The starting design was a 120-residue nanobody, modelled against a helix-turn-helix DNA-binding protein from Puppervirus.

Target: MSTQLWGQTAQLRLIRARVGLSQHDLASRLGVSRRTYQLMEQGRVPVPAGLLTDLDKVLDDFTAEVEKLRAVLIEKIGETVDLDEHADAWDLSVLAAVANSIPVVVDSAVDREARQKQQEGVLR

Starting nanobody: QVQLQESGGGLVQAGGSLRLSCAASGSTSEINEYDWDRQAPGKQRELVATIFKGDNTAYADSVKGRFTISRDNAKNTVYLQMNSLKPEDTAVYYCNANRINRGGRETDYWGQGTQVTVSS

Here is the predicted structure of the unmutated complex.
């Protein structure tokens, strides 16, 4: 029987805010259902100690990915980053965290197509 | 598809024990979480116990220390050991399996339920 902890809602919410994920996306990454995670974040079900360990690892992995991406992009300031290559919630959150510390210029296929149509007079 | 079949319910005197089983069949390899919920007459269904990734478990306060959730992956079966049963534990007990599909979408599978009745 694992140890379970009450009074952890603030820690869950703070770490989730730091990684920039929805409750659903973080729950998915932790391997727990959205329903059970929401109950824990509401303080209606206690948090297993093992989940807090897993959450710390998620934050460590996130931080490491941010540092790695920042190192790449800081050498490419002014170049466009294709947002389509960062489409899932985790990758987008990592990119957003990098953008907080260095300038990031983004583009996408949708935006490129809209600009082409505007140049052709299809859109105004 | 996943099918869940609960068993092990019945009538028991207060202070007694029961072990519920939930046999999972079908595409079970990617199930992330098993839950036991219960629903007493006139009440909303409530989470009783959960087991998920890393063998993390959590229990409703009303059953903590008396109930134990466990699983046997070789048999695709989840158990709820219920000790020191009280009349207020009387309910239909449901097994739930939660699967996180590719892309992060969840699918819940529910069993038909098994009745537990605890007499005073």
């Amino acid at each position: 029987m694992s140890t379970q902890l009450w009074g952890q809602t603030a820690q869950l919410r703070l770490i989730r805010a730091r990684v920039g994920l929805s409750q659903h996306d973080l729950a998915s990454r932790l391997g727990v259902s959205r329903r059970t995670y929401q109950l824990m974040e509401q303080g209606r079900v206690p948090v297993p100690a093992g989940l807090l360990t897993d959450l710390d690892k998620v934050l460590d992995d996130f931080t490491a990915e941010v540092e790695k991406l920042r190192a790449v992009l800081i050498e490419k300031i002014g170049e466009t980053v294709d947002l389509d290559e960062h489409a899932d919630a985790w990758d987008l959150s990592v990119l957003a965290a990098v953008a907080n510390s260095i300038p990031v210029v983004v583009d996408s296929a949708v935006d490129r197509e809209a600009r082409q149509k505007q140049q052709e007079g299809v859109l105004r | 598809q996943v099918q869940l079949q609960e068993s092990g319910g019945g009538l028991v005197q207060a202070g007694g024990s029961l072990r519920l089983s939930c046999a999972a069949s079908g595409s079970t390899s990617e199930i992330n979480e098993y839950d036991w919920d219960r629903q007493a007459p006139g009440k909303q269904r409530e989470l009783v116990a959960t087991i998920f990734k890393g063998d993390n478990t959590a229990y409703a306060d009303s059953v903590k220390g008396r109930f134990t959730i466990s699983r046997d992956n070789a048999k695709n079966t989840v158990y709820l050991q219920m000790n020191s049963l009280k009349p207020e534990d009387t309910a239909v007990y449901y097994c739930n399996a939660n699967r996180i599909n590719r892309g992060g979408r969840e699918t819940d599978y529910w069993g038909q339920g098994t009745q537990v009745t605890v007499s005073s």

Residues are numbered sequentially along each chain, without an antibody numbering scheme, and every swap is in the nanobody. All structures and binding outcomes here are computed predictions, not measurements.

The nanobody lay across the target with all three CDRs involved. In CDR1, E33 hydrogen-bonded to target S33 and T36, while D35 joined framework D37 in salt bridges to target R35. CDR2 covered the target's V32, M40, P48 and L51 and reached its N-terminal tail. CDR3 ran along the target between H24 and R34. Each variant was built on the best design so far, called the template.

## Variant 1: positions 33 and 57

With E33F+T57D in place, the binder appeared to fall far short of the template in predicted binding. E33 had hydrogen-bonded to target S33 and T36, which a phenyl ring cannot do, and T57 had bonded to target S2. The variant could not be placed reliably, so its new contacts are unknown.

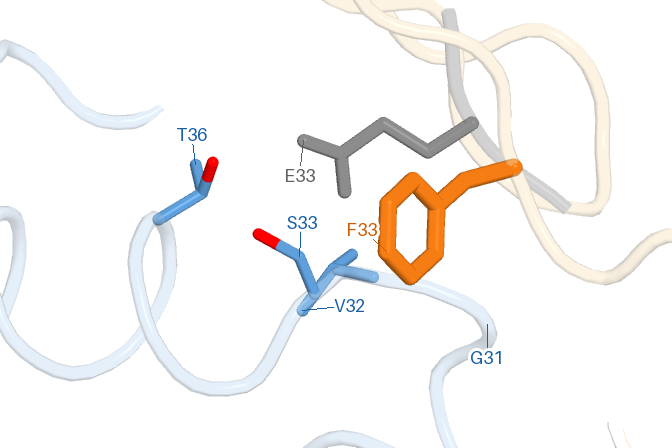
E33F near target S33 and T36, with the old side chain gray, the new one orange and target residues blue. In every panel, a dashed line is a polar contact in that particular model; the text counts only contacts that most of the models share.

## Variant 2: positions 35, 52 and 59

The thing to know about D35G+F52R+Y59W is that it greatly weakened the predicted interaction. No dependable pose emerged. Glycine removed the charge that had paired with target R35, and arginine put a charge where F52 had met the nonpolar V32, M40, P48 and L51. Either could be costly, as could a larger ring at 59, beside the target's tail.

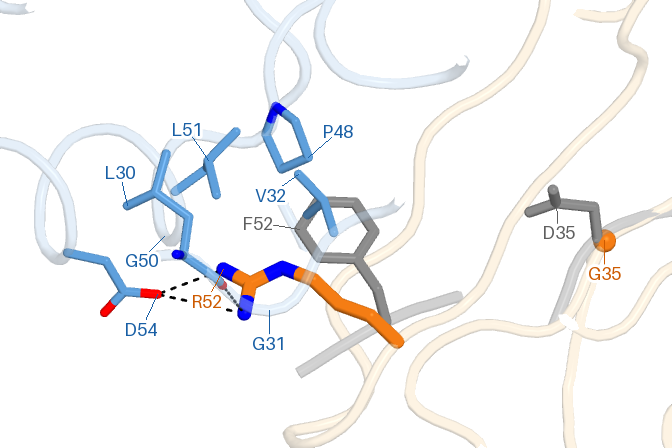
F52R and D35G, with target residues including V32, P48 and L51.

## Variant 3: positions 56, 59 and 100

The binder bearing N56S+Y59E+I100D was predicted to stick about as well as the template. S56 kept target P48 but let go of G50 and L51. E59 lost target M1 and added a hydrogen bond to Q4, while D100 traded contact with target G31 for a hydrogen bond to S28. Gains and losses may have cancelled, and the template stayed.

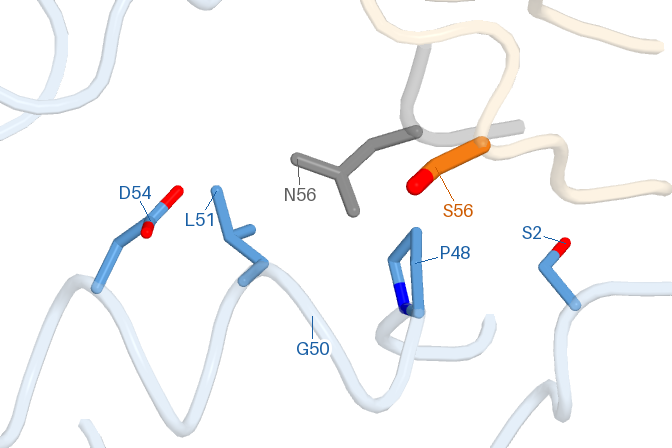
N56S beside target P48, G50 and L51.

## Variant 4: positions 52 and 56

The binder with F52L+N56D was expected to bind more avidly than the template. Of the target residues F52 had touched, the smaller leucine kept only V32. D56 still lay against target P48 and G50, but lost the hydrogen bond to L51 and sat near the like-charged target D54. Binder E33 gained packing against target T36, but the contacts do not really explain the improvement. Both swaps entered the template.

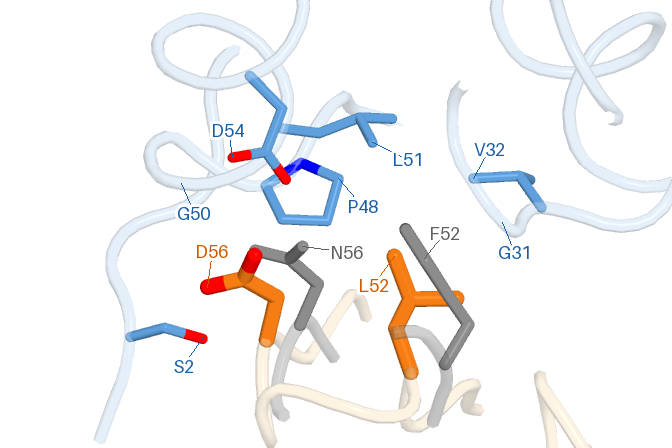
N56D and F52L among target V32, P48, G50 and D54.

## Variant 5: positions 30, 58 and 104

Flag on E30G+A58V+G104V: a predicted affinity gain. In CDR2, A58 had touched target P46 and P48, and valine reached V45 as well, plausibly filling this nonpolar patch better. Position 30 had no lasting target contact either way, and V104 only grazed target H24, where glycine had made a backbone hydrogen bond. Elsewhere, binder I100 gained target S33, and R102 came up against target R29 despite their matching charges. No swap can be credited alone, and all three were carried forward.

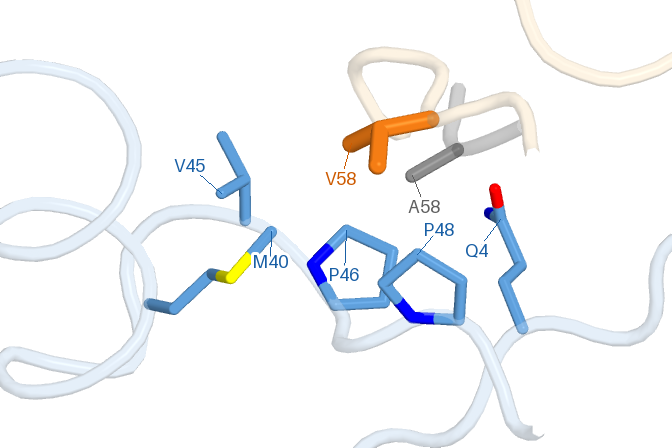
A58V facing target V45, P46 and P48.

## Variant 6: positions 57 and 59

With T57K+Y59N, the prediction was that affinity would probably stay put. Both CDR2 positions kept their hydrogen bonds, 57 to target S2 and 59 to Q4, though binder K64 slipped off Q4. These bonds use the nanobody's backbone, which may be why very different side chains were tolerated. The template was unchanged.

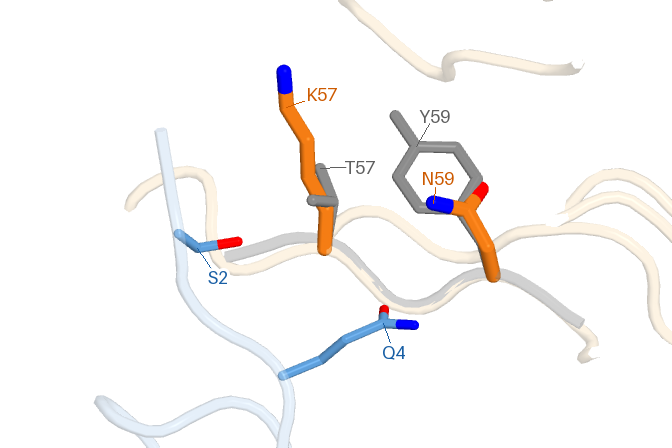
T57K and Y59N alongside target S2 and Q4.

## Variant 7: positions 33, 100 and 102

With E33Q+I100Y+R102Y in place, the binder appeared to underperform the template badly in the model. Q33 kept glutamate's hydrogen bonds, though without its charge, and Y102 still rested on target R29. The visible loss was at 100: isoleucine had covered target S28, G31, V32 and S33, whereas tyrosine reached only S28. The ring may fit that turn poorly.

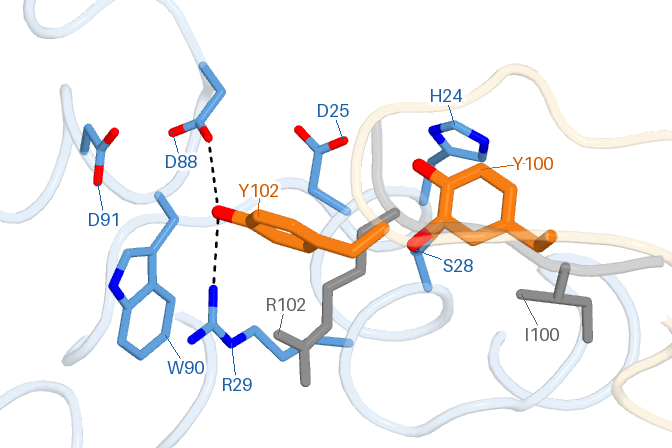
I100Y and R102Y near target H24, S28 and R29.

## Variant 8: positions 30, 52 and 56

The thing to know about G30E+L52I+D56N is that it weakened the modelled interaction. Positions 30 and 56 returned to their starting residues. E30 stayed clear of the target, I52 touched target V32 as leucine had, and N56 added G50 to its P48 contact. Farther off, binder T57 lost its bond to target S2 and D61 left target W6, hinting at a looser hold on the tail.

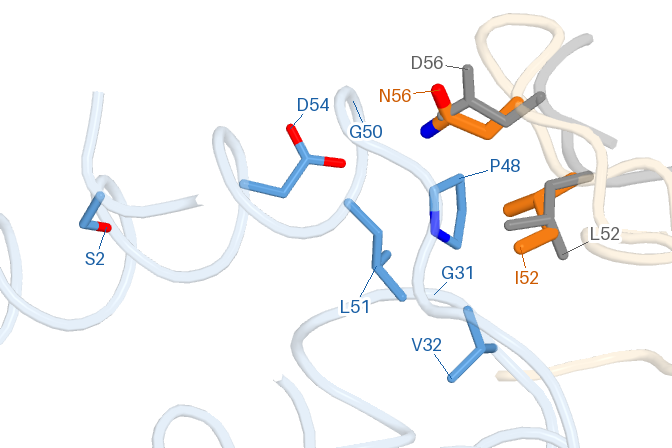
D56N and L52I with target V32, P48 and G50.

## Variant 9: positions 33, 56 and 106

The binder bearing E33Q+D56I+E106W was predicted to stick far worse than the template, and its placement was uncertain. In CDR3, E106 had lain against target S33 and R34, hydrogen-bonding to the R34 backbone, and D56 had touched target P48. Three acidic groups vanished together, which may suit a face carrying R34 and R35 poorly.

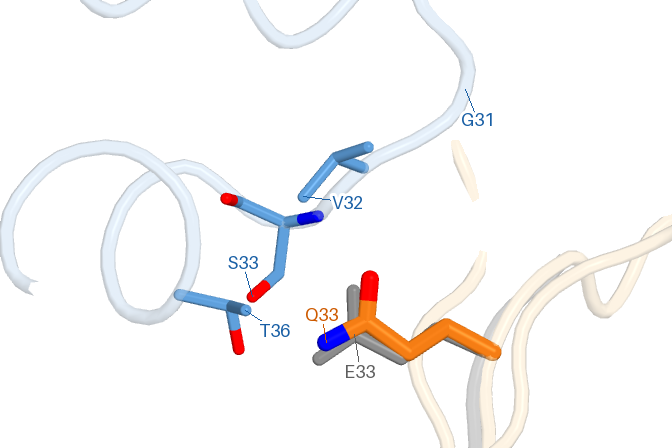
E33Q near target S33 and T36, with the variant laid onto the earlier design's pose.

## Variant 10: positions 100 and 103

The binder with I100S+G103T was expected to bind far less avidly than the template. Serine only brushed target S28, giving up isoleucine's cover of G31, V32 and S33. That lost packing is a likely cause. Position 103 had no consistent target contact before or after, though replacing a glycine could also constrain CDR3.

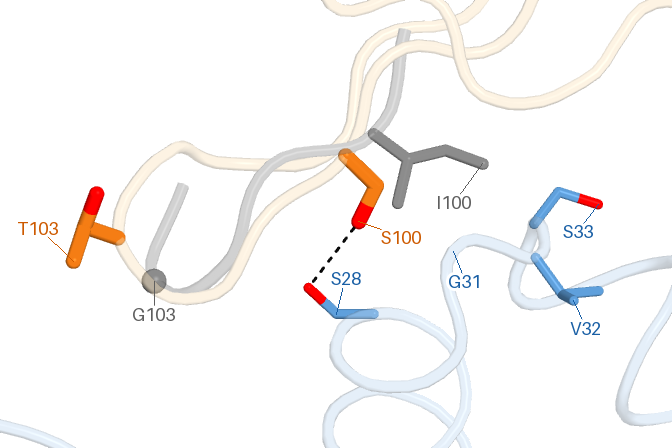
I100S beside target S28, G31, V32 and S33.

## Variant 11: positions 33, 57 and 100

Flag on E33L+T57S+I100L: a large predicted affinity loss. The model found no trustworthy arrangement. Leucine cannot replace the side-chain hydrogen bonds from E33 to target S33 and T36. The other swaps were chemically milder, although they altered the residues meeting target S2 and the turn around G31.

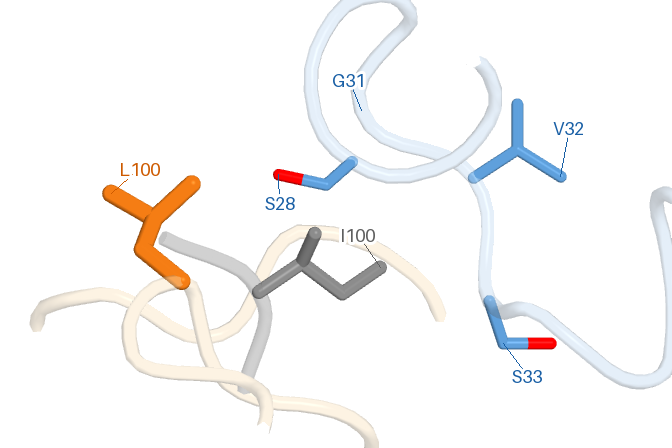
I100L near target G31 and V32, with the variant overlaid on the earlier design's pose.

## Variant 12: positions 56 and 100

With D56E+I100L, the prediction was that affinity would probably decrease. The longer E56 touched target G50 as well as P48. L100 kept target G31 and V32 but lost S28 and S33, and binder R102 moved off target R29. Leucine is as hydrophobic as isoleucine but branches farther out, so shape may matter here.

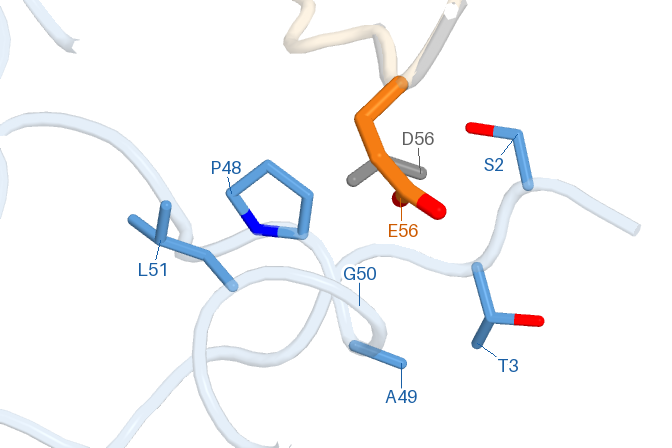
D56E near target P48, A49 and G50.

## Variant 13: positions 58 and 102

With V58K+R102L in place, the binder appeared to trail the template by a wide margin in predicted binding. Its pose was unresolved. L102 removed a like-charge pairing with target R29, but lysine brought a charge to the position where valine had met target V45, P46 and P48. The latter seems the likelier problem.

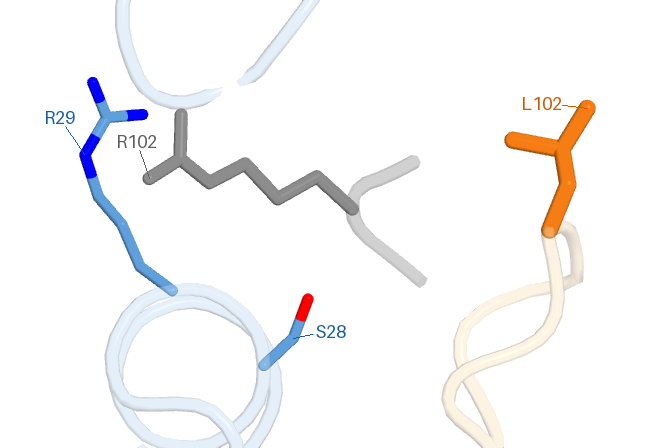
R102L near target S28 and R29, with the variant laid onto the earlier design's pose.

## Variant 14: positions 35 and 96

The thing to know about D35Y+N96L is that it sharply weakened the predicted interaction. Y35 leaned on target R35 but could not form aspartate's salt bridge, and L96 in CDR3 lost asparagine's faint touch on the same arginine. Binder L52 also lost target V32. Charge pairing seems to serve R35 better than nonpolar bulk.

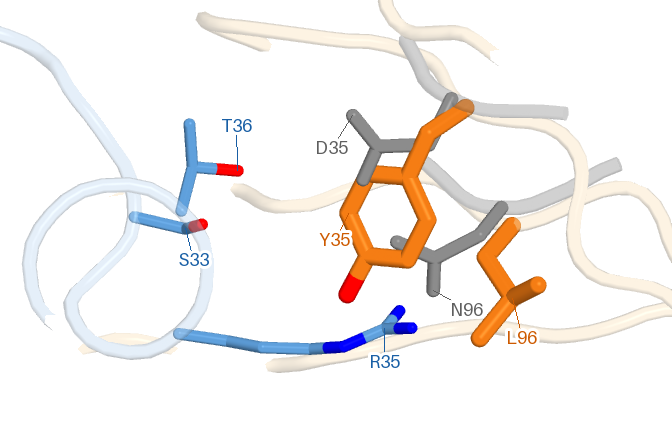
D35Y and N96L around target S33, R35 and T36.

## Variant 15: positions 55 and 100

The binder bearing D55Y+I100T was predicted to stick worse than the template. Position 55 in CDR2 made no sustained target contact with either residue. Threonine branches like isoleucine but is smaller and more polar, and it merely skimmed target S28, G31 and V32. A new backbone hydrogen bond from binder R102 to target S28 apparently did not compensate.

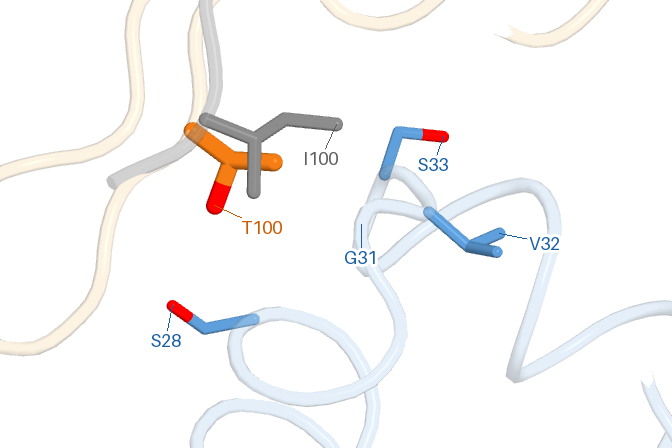
I100T beside target S28, G31, V32 and S33.

## Variant 16: positions 33 and 58

The binder with E33T+V58M was expected to bind much less avidly than the template. It could not be positioned with confidence. Threonine may be too short to reproduce the bonds from E33 to target S33 and T36, and methionine may be too long for valine's place against target V45, P46 and P48.

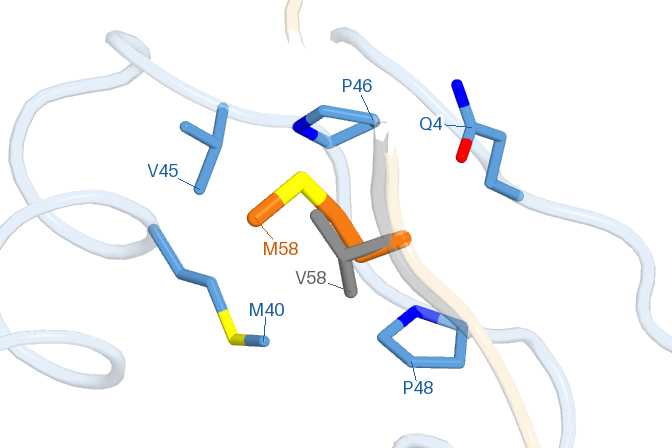
V58M near target V45, P46 and P48, with the variant overlaid on the earlier design's pose.

## Variant 17: positions 52, 57 and 100

Flag on L52I+T57S+I100Y: a steep drop in predicted affinity. No reliable pose showed what became of the contacts from L52 to target V32 or from T57 to target S2. Tyrosine at 100 had covered less of the target's turn in variant 7, making it a suspect, though L52I and T57S had also appeared only in poorer variants.

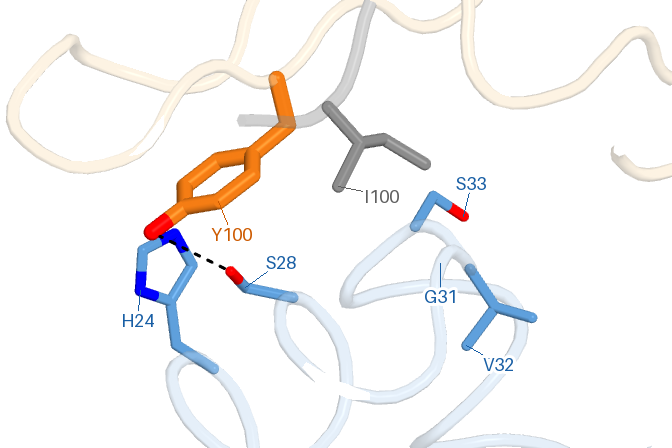
I100Y with target H24, S28, G31, V32 and S33.

## Variant 18: positions 33 and 106

With E33R+E106D, the prediction was that affinity would probably fall a long way. The binding geometry was again uncertain. Arginine reversed the charge at the position bonding to target S33 and T36, close to the target's own arginines. Aspartate kept the charge at 106 but may have been too short to reach the target's R34 backbone.

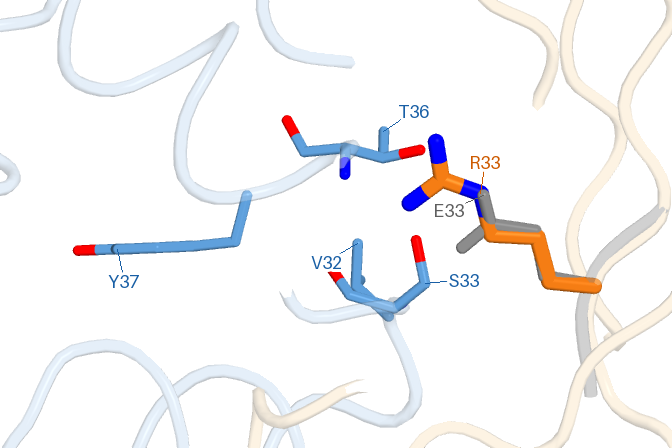
E33R near target S33, T36 and Y37, with the variant laid onto the earlier design's pose.

## What this target wants

The best design was variant 5, carrying E30G+F52L+N56D+A58V+G104V. Its predicted binding was far better than the starting design's, with moderate confidence in the interface.

Final nanobody: QVQLQESGGGLVQAGGSLRLSCAASGSTSGINEYDWDRQAPGKQRELVATILKGDDTVYADSVKGRFTISRDNAKNTVYLQMNSLKPEDTAVYYCNANRINRGVRETDYWGQGTQVTVSS

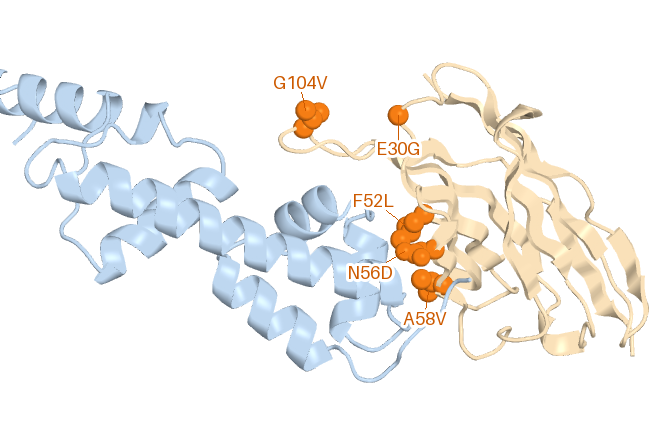
The whole final complex, with the target pale blue, the binder pale orange and side chains that differ from the start as orange spheres.

The predictions favor an acidic center: E33 hydrogen-bonding to target S33 and T36, D35 and D37 pairing with target R35, and E106 against target R34. Every variant that changed binder position 33, 35 or 106 had much weaker predicted binding, though each carried other swaps too.

Around that center, they favor compact hydrophobic side chains: L52 on target V32, V58 on target V45, P46 and P48, and I100 across the turn from target S28 to S33. Aspartate at 100 was tolerated in a variant of the starting design, but once isoleucine covered the whole turn, every variant replacing it fared worse. Aspartate was the residue retained at 56, for reasons the contacts leave unclear. Positions 57 and 59 hold the target's tail through their backbones and seem more permissive.

The changes to avoid, on these predictions, are removing the central acids, putting positive charge at 52 or 58, and adding length at 58 or a bulky ring at 100.